Interviewer: What chemical problem does this site pose?

Designer: The target, a DUF732 domain-containing protein from Nocardiaceae, offers helices that mix greasy patches with charges of both signs, beside a glycine-containing loop. A binder has to cover the grease without stranding the charges. Every structure and binding outcome here is computed, not measured.

Interviewer: The target sequence is: MTTVPPPAPLPPAPPAAGGIDSRSPDRIVADSGERGQRYLAALRVAGIPPTGMDAAEVLYAQGTCEALARGDARSSVLAEFDSVGTAYAQFLPMPADRIAEIYVSTAERTYC

The starting nanobody, numbered sequentially, is: QVQLVESGGGLVQPGGSLRLSCAASGFVSYGFTIAWFRQAPGKEREGVSWLRLLTGRTTYVDSVKDRFTISRHNANNTVYLQMNMLKPEDTAIYYCAASNQMFPRPGPEDFDYWGQGTQVTVSS

Co-folded model of the target and the binder:
Amino acid sequence: MTTVPPPAPLPPAPPAAGGIDSRSPDRIVADSGERGQRYLAALRVAGIPPTGMDAAEVLYAQGTCEALARGDARSSVLAEFDSVGTAYAQFLPMPADRIAEIYVSTAERTYC
Amino acid sequence: QVQLVESGGGLVQPGGSLRLSCAASGFVSYGFTIAWFRQAPGKEREGVSWLRLLTGRTTYVDSVKDRFTISRHNANNTVYLQMNMLKPEDTAIYYCAASNQMFPRPGPEDFDYWGQGTQVTVSS
């Protein structure tokens, strides 16, 4: 009986296409275009203050939309924000699950 | 090009500890999920622990919860799996894997980059 090896030695996908995201934070925000700007603004209206990490927030939206589009349960997508929600709840007057809901619902409304 | 190299495996008695390392090159710290998988003889490869680099979220399969800890050390671009209270059923080849998806599903099919594995054997 042989162990199941790691990925078979098939011709790999071109590494440049799937390899490294080396974009600067400013470039990540710029690439998100108008929907990125609407998403960031909507987060502020919903009570999430500017974090200085707009690039990370745009990527949160991208990940949310990708997961929902492939059929992931919404509850699983909300769970991705457990750590973010817990961190923000230490200094915002709202619970962690509300923060997670703001991130997911704002992405649904403005980015997806 | 992302490359992953595991180290730290070995033979240990039940109740012992080991720390596995996954050294990554070609990595951007944004956007990747790093995971540990394991495969025991005659069994399917199973996920053990996942670290979302974007959010810092960590998760664990139930059988290792409270015994294993995944962590990251940015200075040397290394992800660790601290394994405490080891049991014979933890015996397996352990693989470091990476996905460039923001929130990959936990199974191996969403992970594109794999190390060659490091053997962990827990026996008397």
């Amino acid at each position: 009986m042989t162990t199941v090896p790691p990925p078979a030695p098939l011709p790999p996908a071109p590494p440049a296409a799937g390899g490294i995201d080396s974009r600067s934070p400013d470039r990540i925000v710029a690439d998100s275009g108008e929907r990125g700007q609407r998403y960031l603004a909507a987060l502020r209206v919903a009570g999430i203050p500017p974090t200085g990490m707009d690039a990370a927030e745009v990527l949160y939206a991208q990940g949310t939309c990708e997961a929902l589009a492939r059929g992931d349960a919404r509850s699983s997508v909300l769970a991705e924000f457990d750590s973010v929600g817990t961190a923000y709840a230490q200094f915002l007057p709202m619970p962690a699950d509300r923060i997670a809901e703001i991130y997911v619902s704002t992405a649904e409304r403005t980015y997806c | 090009q992302v490359q992953l190299v595991e180290s730290g495996g070995g033979l240990v008695q039940p109740g012992g500890s080991l720390r596995l390392s996954c050294a990554a090159s070609g990595f951007v710290s944004y956007g990747f999920t790093i995971a540990w998988f394991r495969q025991a003889p005659g069994k399917e490869r199973e996920g053990v622990s996942w670290l979302r680099l974007l959010t810092g979220r960590t998760t664990y399969v139930d059988s290792v919860k409270d015994r294993f800890t995944i962590s990251r050390h940015n200075a040397n671009n290394t992800v660790y799996l601290q394994m405490n209270m080891l049991k014979p059923e933890d015996t397996a080849i352990y693989y470091c894997a990476a996905s460039n998806q923001m929130f990959p599903r936990p199974g191996p099919e969403d992970f594109d980059y794999w190390g060659q594995g490091t053997q962990v054997t827990v026996s008397s």

The first step makes F32Y in CDR1 and M102P in CDR3. F32 has no steady contact, while M102 rests on the target's L59 and G63. Stronger binder, weaker binder, or no change?

Designer: Stronger, by prediction, so this becomes the incumbent, the design we build on and compare against. The pose shifts, Y32 reaches the target's D21, and P102 keeps G63. The hydroxyl may suit that polar loop and proline may stiffen CDR3, but the credit can't be divided.

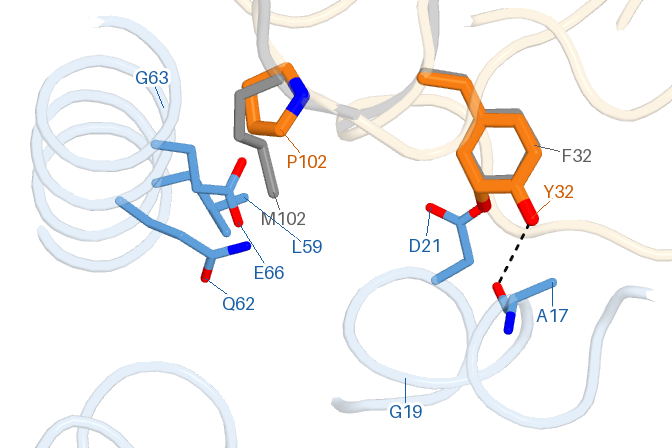
M102P and F32Y near the target's D21, L59 and G63, with old side chains gray, new ones orange and target residues blue. Here and below, any dashes link polar atoms that lie close in one sampled model; the text follows the consensus of the predictions, so the two can differ.

Interviewer: Next come F27L and N100S. F27 lies against the target's D21, and N100 grazes its I20. True or false: these cost binding.

Designer: False; predicted binding holds about level, and the incumbent stays. L27 meets the target's S22 instead and S100 still grazes I20, so neither original side chain seems essential.

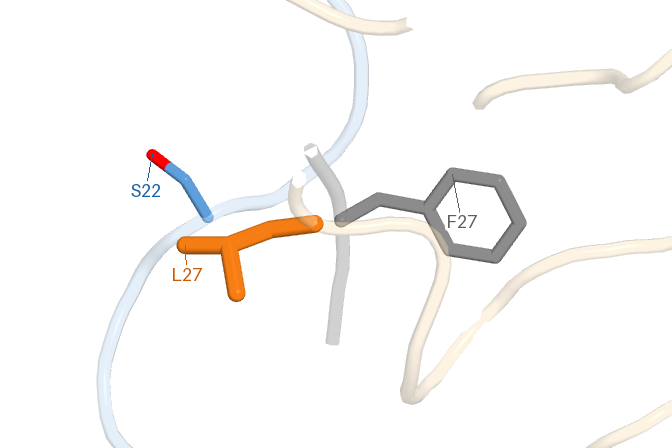
F27L beside the target's S22, with the old binder laid onto the new pose.

Interviewer: Do F103W and D110F hurt or help? F103 sits among the target's Y60, G63, E80 and F81, its backbone hydrogen-bonded to R70, which D110 only brushes.

Designer: They hurt in the model. W103 keeps those contacts and adds the target's T64, while F110 finds no steady partner. The contacts don't explain the loss.

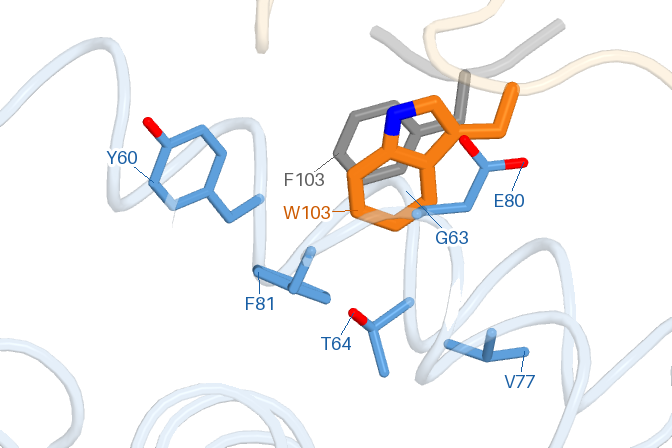
F103W among the target's Y60, G63, T64, E80 and F81.

Interviewer: Suppose we swap in F103Y at that same spot, plus G56S in CDR2, where glycine skims the target's S83. An upgrade?

Designer: No, a large predicted downgrade. Y103 loses the target's Y60 and F81, and S56 makes no steady contact. A hydroxyl may sit badly in that aromatic pocket.

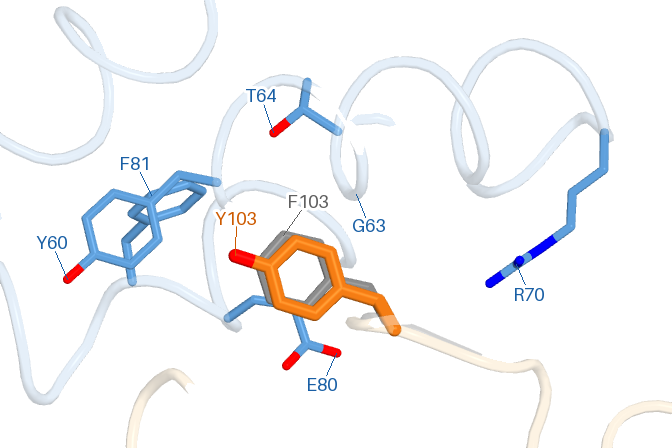
F103Y near the target's Y60, G63, E80 and F81.

Interviewer: Y30 covers the target's I28 and L59, and F103 fills the pocket. After Y30D and F103H, is binding more or less avid?

Designer: Far less, the prediction suggests, with no reliable placement of the binder. Both changes put more polar groups against greasy surface, a plausible cause.

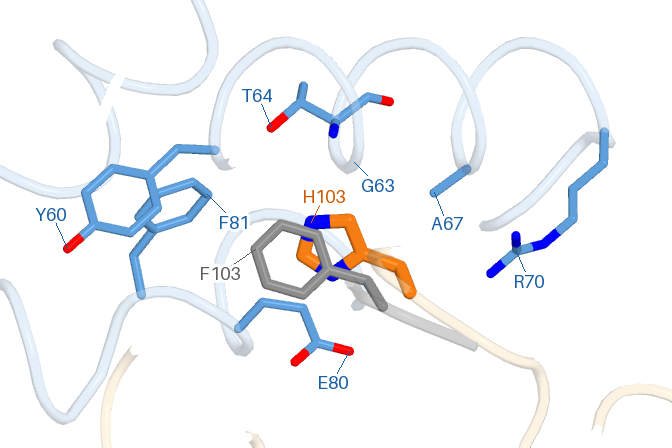
F103H laid onto the earlier pose, near the target's Y60, G63 and F81.

Interviewer: Now V28A and R52E. V28 touches the target's D21, and R52 forms a salt bridge with its E80. Stronger, weaker or unchanged?

Designer: Much weaker, as modelled, and the pose is uncertain. I suspect the charge reversal, which would set acid against acid, though it isn't tested alone.

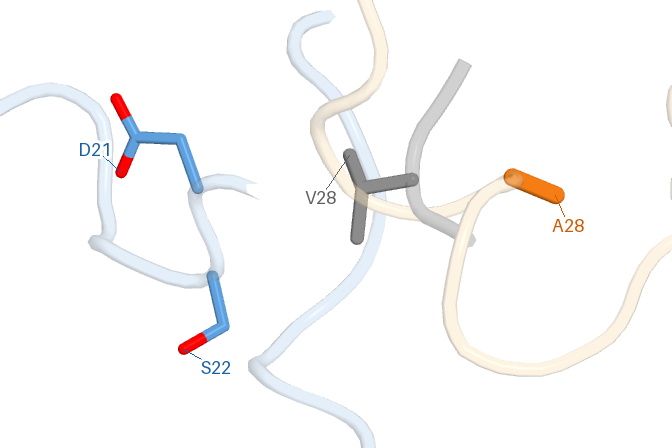
V28A beside the target's D21 and S22.

Interviewer: T55 nestles against the target's Y60 and V84, and P104 brushes its R70. True or false: T55P with P104K costs binding.

Designer: True, much of the predicted binding is lost, and no convincing complex forms. Moving prolines may reshape both loops, and lysine could repel the target's R70.

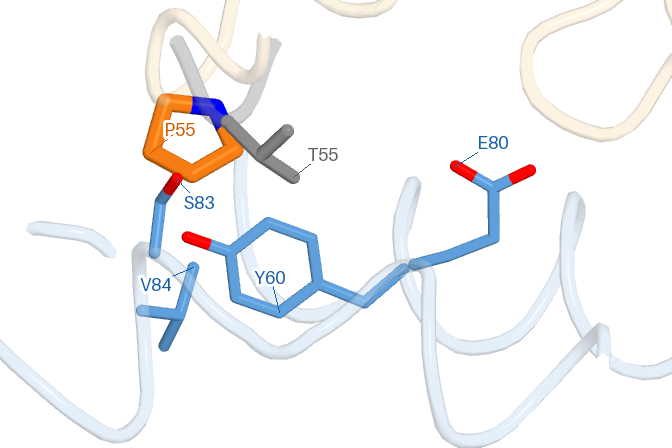
T55P laid onto the earlier pose, near the target's Y60 and V84.

Interviewer: What about F103Y with P104Q, replacing the pocket ring and its neighbor by the target's R70? Hurt or help?

Designer: They hurt badly in the prediction, leaving no dependable pose. Both designs with Y103 fare poorly, as do both lacking P104, which may hold the ring in position.

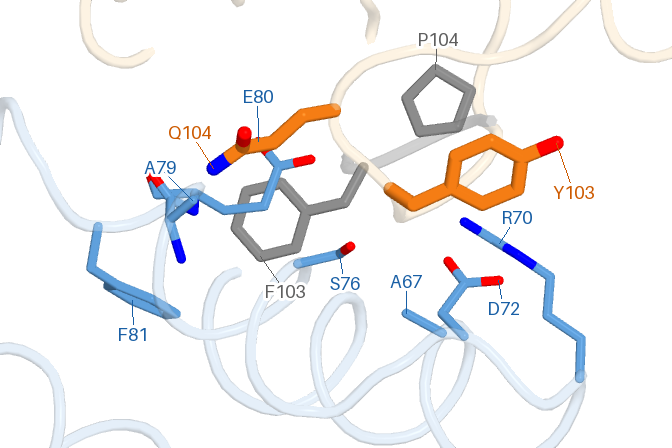
F103Y and P104Q laid onto the earlier pose, near the target's R70, E80 and F81.

Interviewer: Take V28T, G56I and N100R together. V28 contacts the target's D21, while G56 and N100 just skim its S83 and I20. An upgrade?

Designer: Yes, a predicted upgrade, and all three enter the incumbent. T28 grazes the target's loop, R100 has no steady partner, and I56 meets the target's P14 and bonds through its backbone to S83. In the shifted pose, the binder's Y32, L53 and L54 gain contacts with L59, I20 and Y60 respectively. Better overall seating may be the reason.

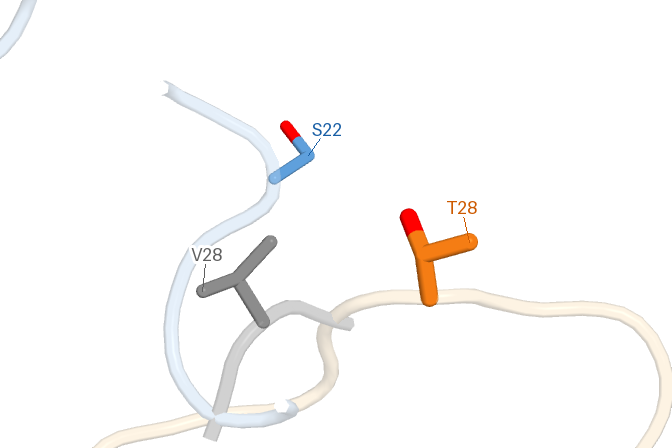
V28T beside the target's S22, with the old binder laid onto the new pose.

Interviewer: Then S29I, Y32F and Q101M. S29 hydrogen-bonds to the target's backbone at I20 and D21. Y32 touches its I20 and L59 and bonds to D21, and Q101 bonds to its R70. More or less avid?

Designer: Much less avid, by prediction. All those hydrogen bonds vanish, and F32 also leaves the target's L59. Greasy side chains apparently can't replace these polar links.

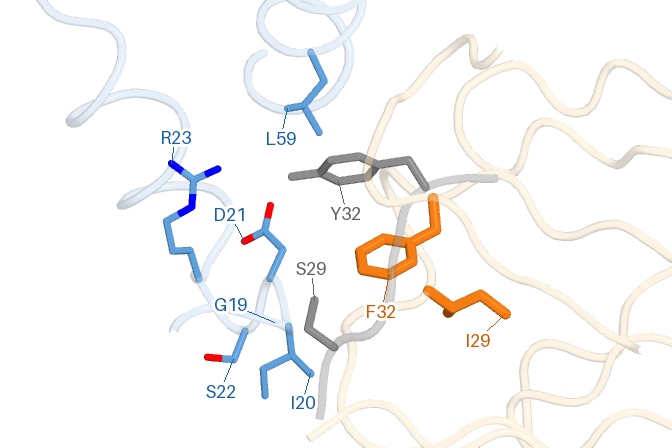
Y32F and S29I near the target's I20, D21 and L59.

Interviewer: S29T alters that loop-bonding serine, and R105L replaces an arginine lying against the target's like-charged R70. Which bin: stronger, weaker or unchanged?

Designer: Far weaker in the model. L105 still touches the target's R70, but T29 loses the loop despite keeping a hydroxyl. Branching may be awkward there, as with isoleucine, and any relief of repulsion fails to compensate.

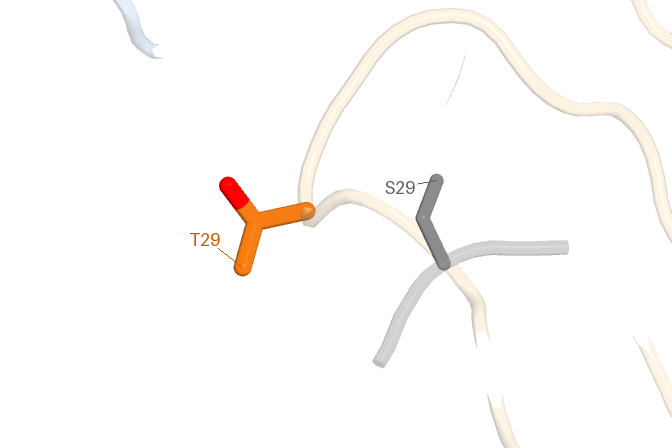
S29T, with the old binder laid onto the new pose and no target residue close enough to draw.

Interviewer: True or false: S29T with F103S, changing the loop-bonding serine and the pocket ring, costs binding.

Designer: True, heavily, according to the prediction, and the binder finds no clear position. Serine probably leaves the pocket empty, though T29 may contribute.

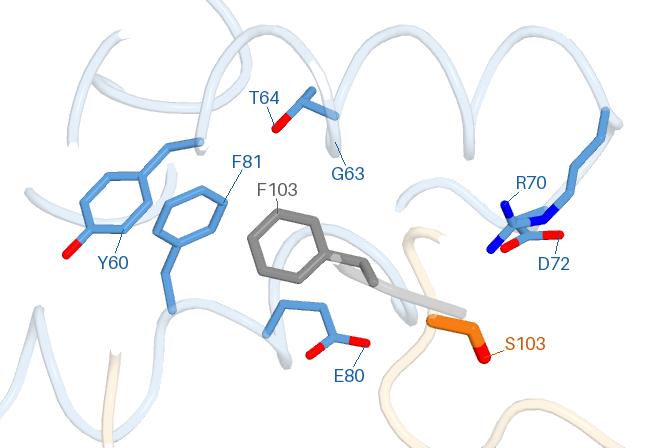
F103S laid onto the earlier pose, near the target's Y60, T64 and F81.

Interviewer: Do Y32R, R52G and R57Y hurt or help? Y32 spans the target's I20, D21 and L59. Both arginines pair with its E80, and R57 also bonds to its A79 backbone.

Designer: They hurt greatly, as computed, with no trustworthy pose. Removing both partners of the target's E80 is a likely cause, alongside losing the tyrosine.

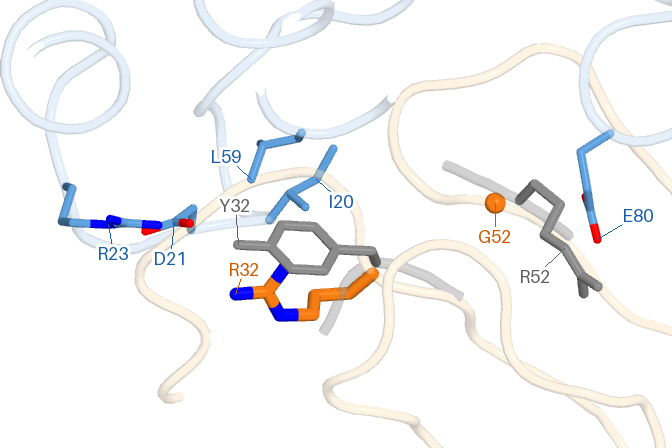
Y32R and R52G laid onto the earlier pose, near the target's D21, L59 and E80.

Interviewer: Suppose we make G31I, Y32K and L54I. G31 skims the target's I20, Y32 links its loop to its L59, and L54 lies on its L59 and Y60. An upgrade?

Designer: No, a steep predicted downgrade. I54 preserves the leucine's contacts and I31 has no steady partner. K32 retains only the target's L59, so losing the loop is the likeliest trouble.

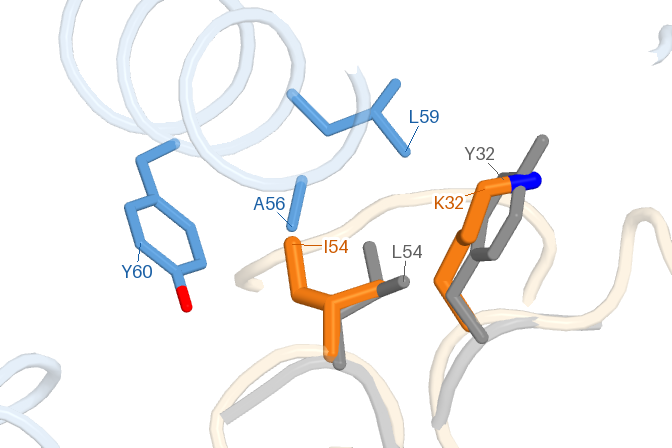
L54I and Y32K near the target's A56, L59 and Y60, with the old binder laid onto the new pose.

Interviewer: Y32A trims that bridging tyrosine, and D110R reverses a charge barely reaching the target's R70. More or less avid?

Designer: Far less, the model suggests. A32 keeps only the target's I20, R110 has no steady contact, and the binder's Q101 loses its bond to R70. Alanine seems too short to bridge loop and helix.

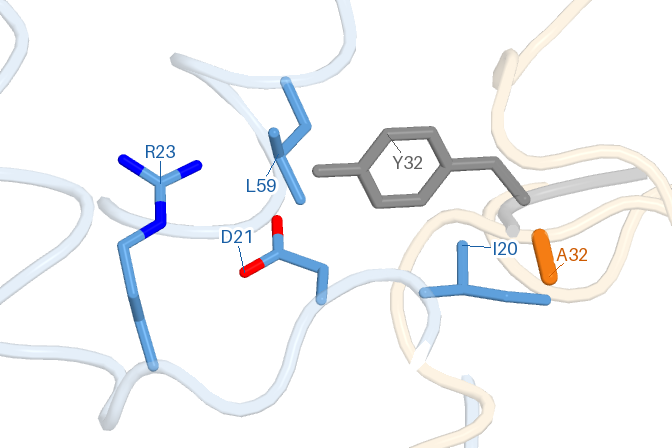
Y32A near the target's I20, D21 and L59.

Interviewer: Now G31I with I56G. G31 skims the target's I20, while I56 touches its P14 and bonds to its S83. Stronger, weaker or unchanged?

Designer: Predicted stronger, and both enter the incumbent. I31 makes a backbone-to-backbone hydrogen bond with the target's I20, and Y32 trades I20 for G19 and a bond to R23. G56 makes only glancing contact, so I56 was evidently dispensable. I31 previously accompanied a loss, so any benefit may depend on its neighbor Y32.

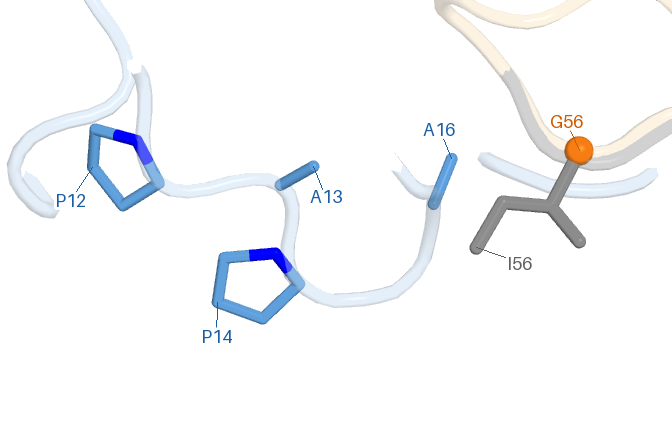
I56G near the target's P14 and A16.

Interviewer: T55 rests on the target's Y60 and V84, and R105 on its R70. True or false: T55S with R105Y costs binding.

Designer: True, the predicted loss is large and the pose unresolved. Threonine's methyl may matter on that greasy patch, but both replacements of R105 also accompany losses.

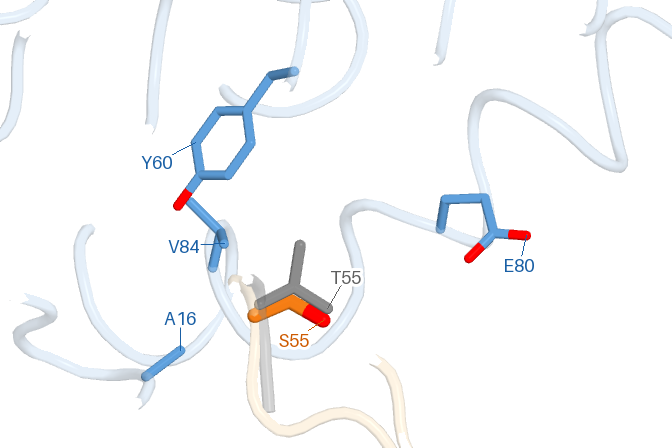
T55S laid onto the earlier pose, near the target's Y60 and V84.

Interviewer: Which design comes out best?

Designer: The one carrying V28T, G31I, F32Y, N100R and M102P, with glycine restored at 56. It is predicted to bind far better than the start, with a confidently modelled interface.

Its sequence is: QVQLVESGGGLVQPGGSLRLSCAASGFTSYIYTIAWFRQAPGKEREGVSWLRLLTGRTTYVDSVKDRFTISRHNANNTVYLQMNMLKPEDTAIYYCAASRQPFPRPGPEDFDYWGQGTQVTVSS

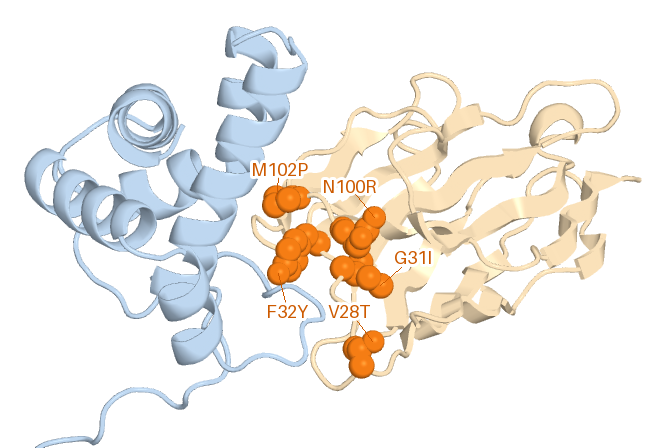
The final complex, with the target pale blue, the binder pale orange and side chains differing from the start as orange spheres.

Interviewer: So what does this target want?

Designer: The predictions favor phenylalanine at binder position 103, in the pocket by the target's Y60, G63 and F81, flanked by prolines. They favor tyrosine at 32, combining a ring for the target's L59 with hydrogen bonding to D21 and R23, supported by I31 and a small, unbranched S29. The binder's R52 and R57 answer the target's E80, L54 and T55 cover the patch around its Y60, and Q101 bonds to its R70.

They disfavor resizing the ring at 103 or making it polar, replacing Y32, removing the arginines facing the target's E80, and replacing the binder's R105 merely because it neighbors a like charge. Since every step combines changes, each single-position preference remains an inference.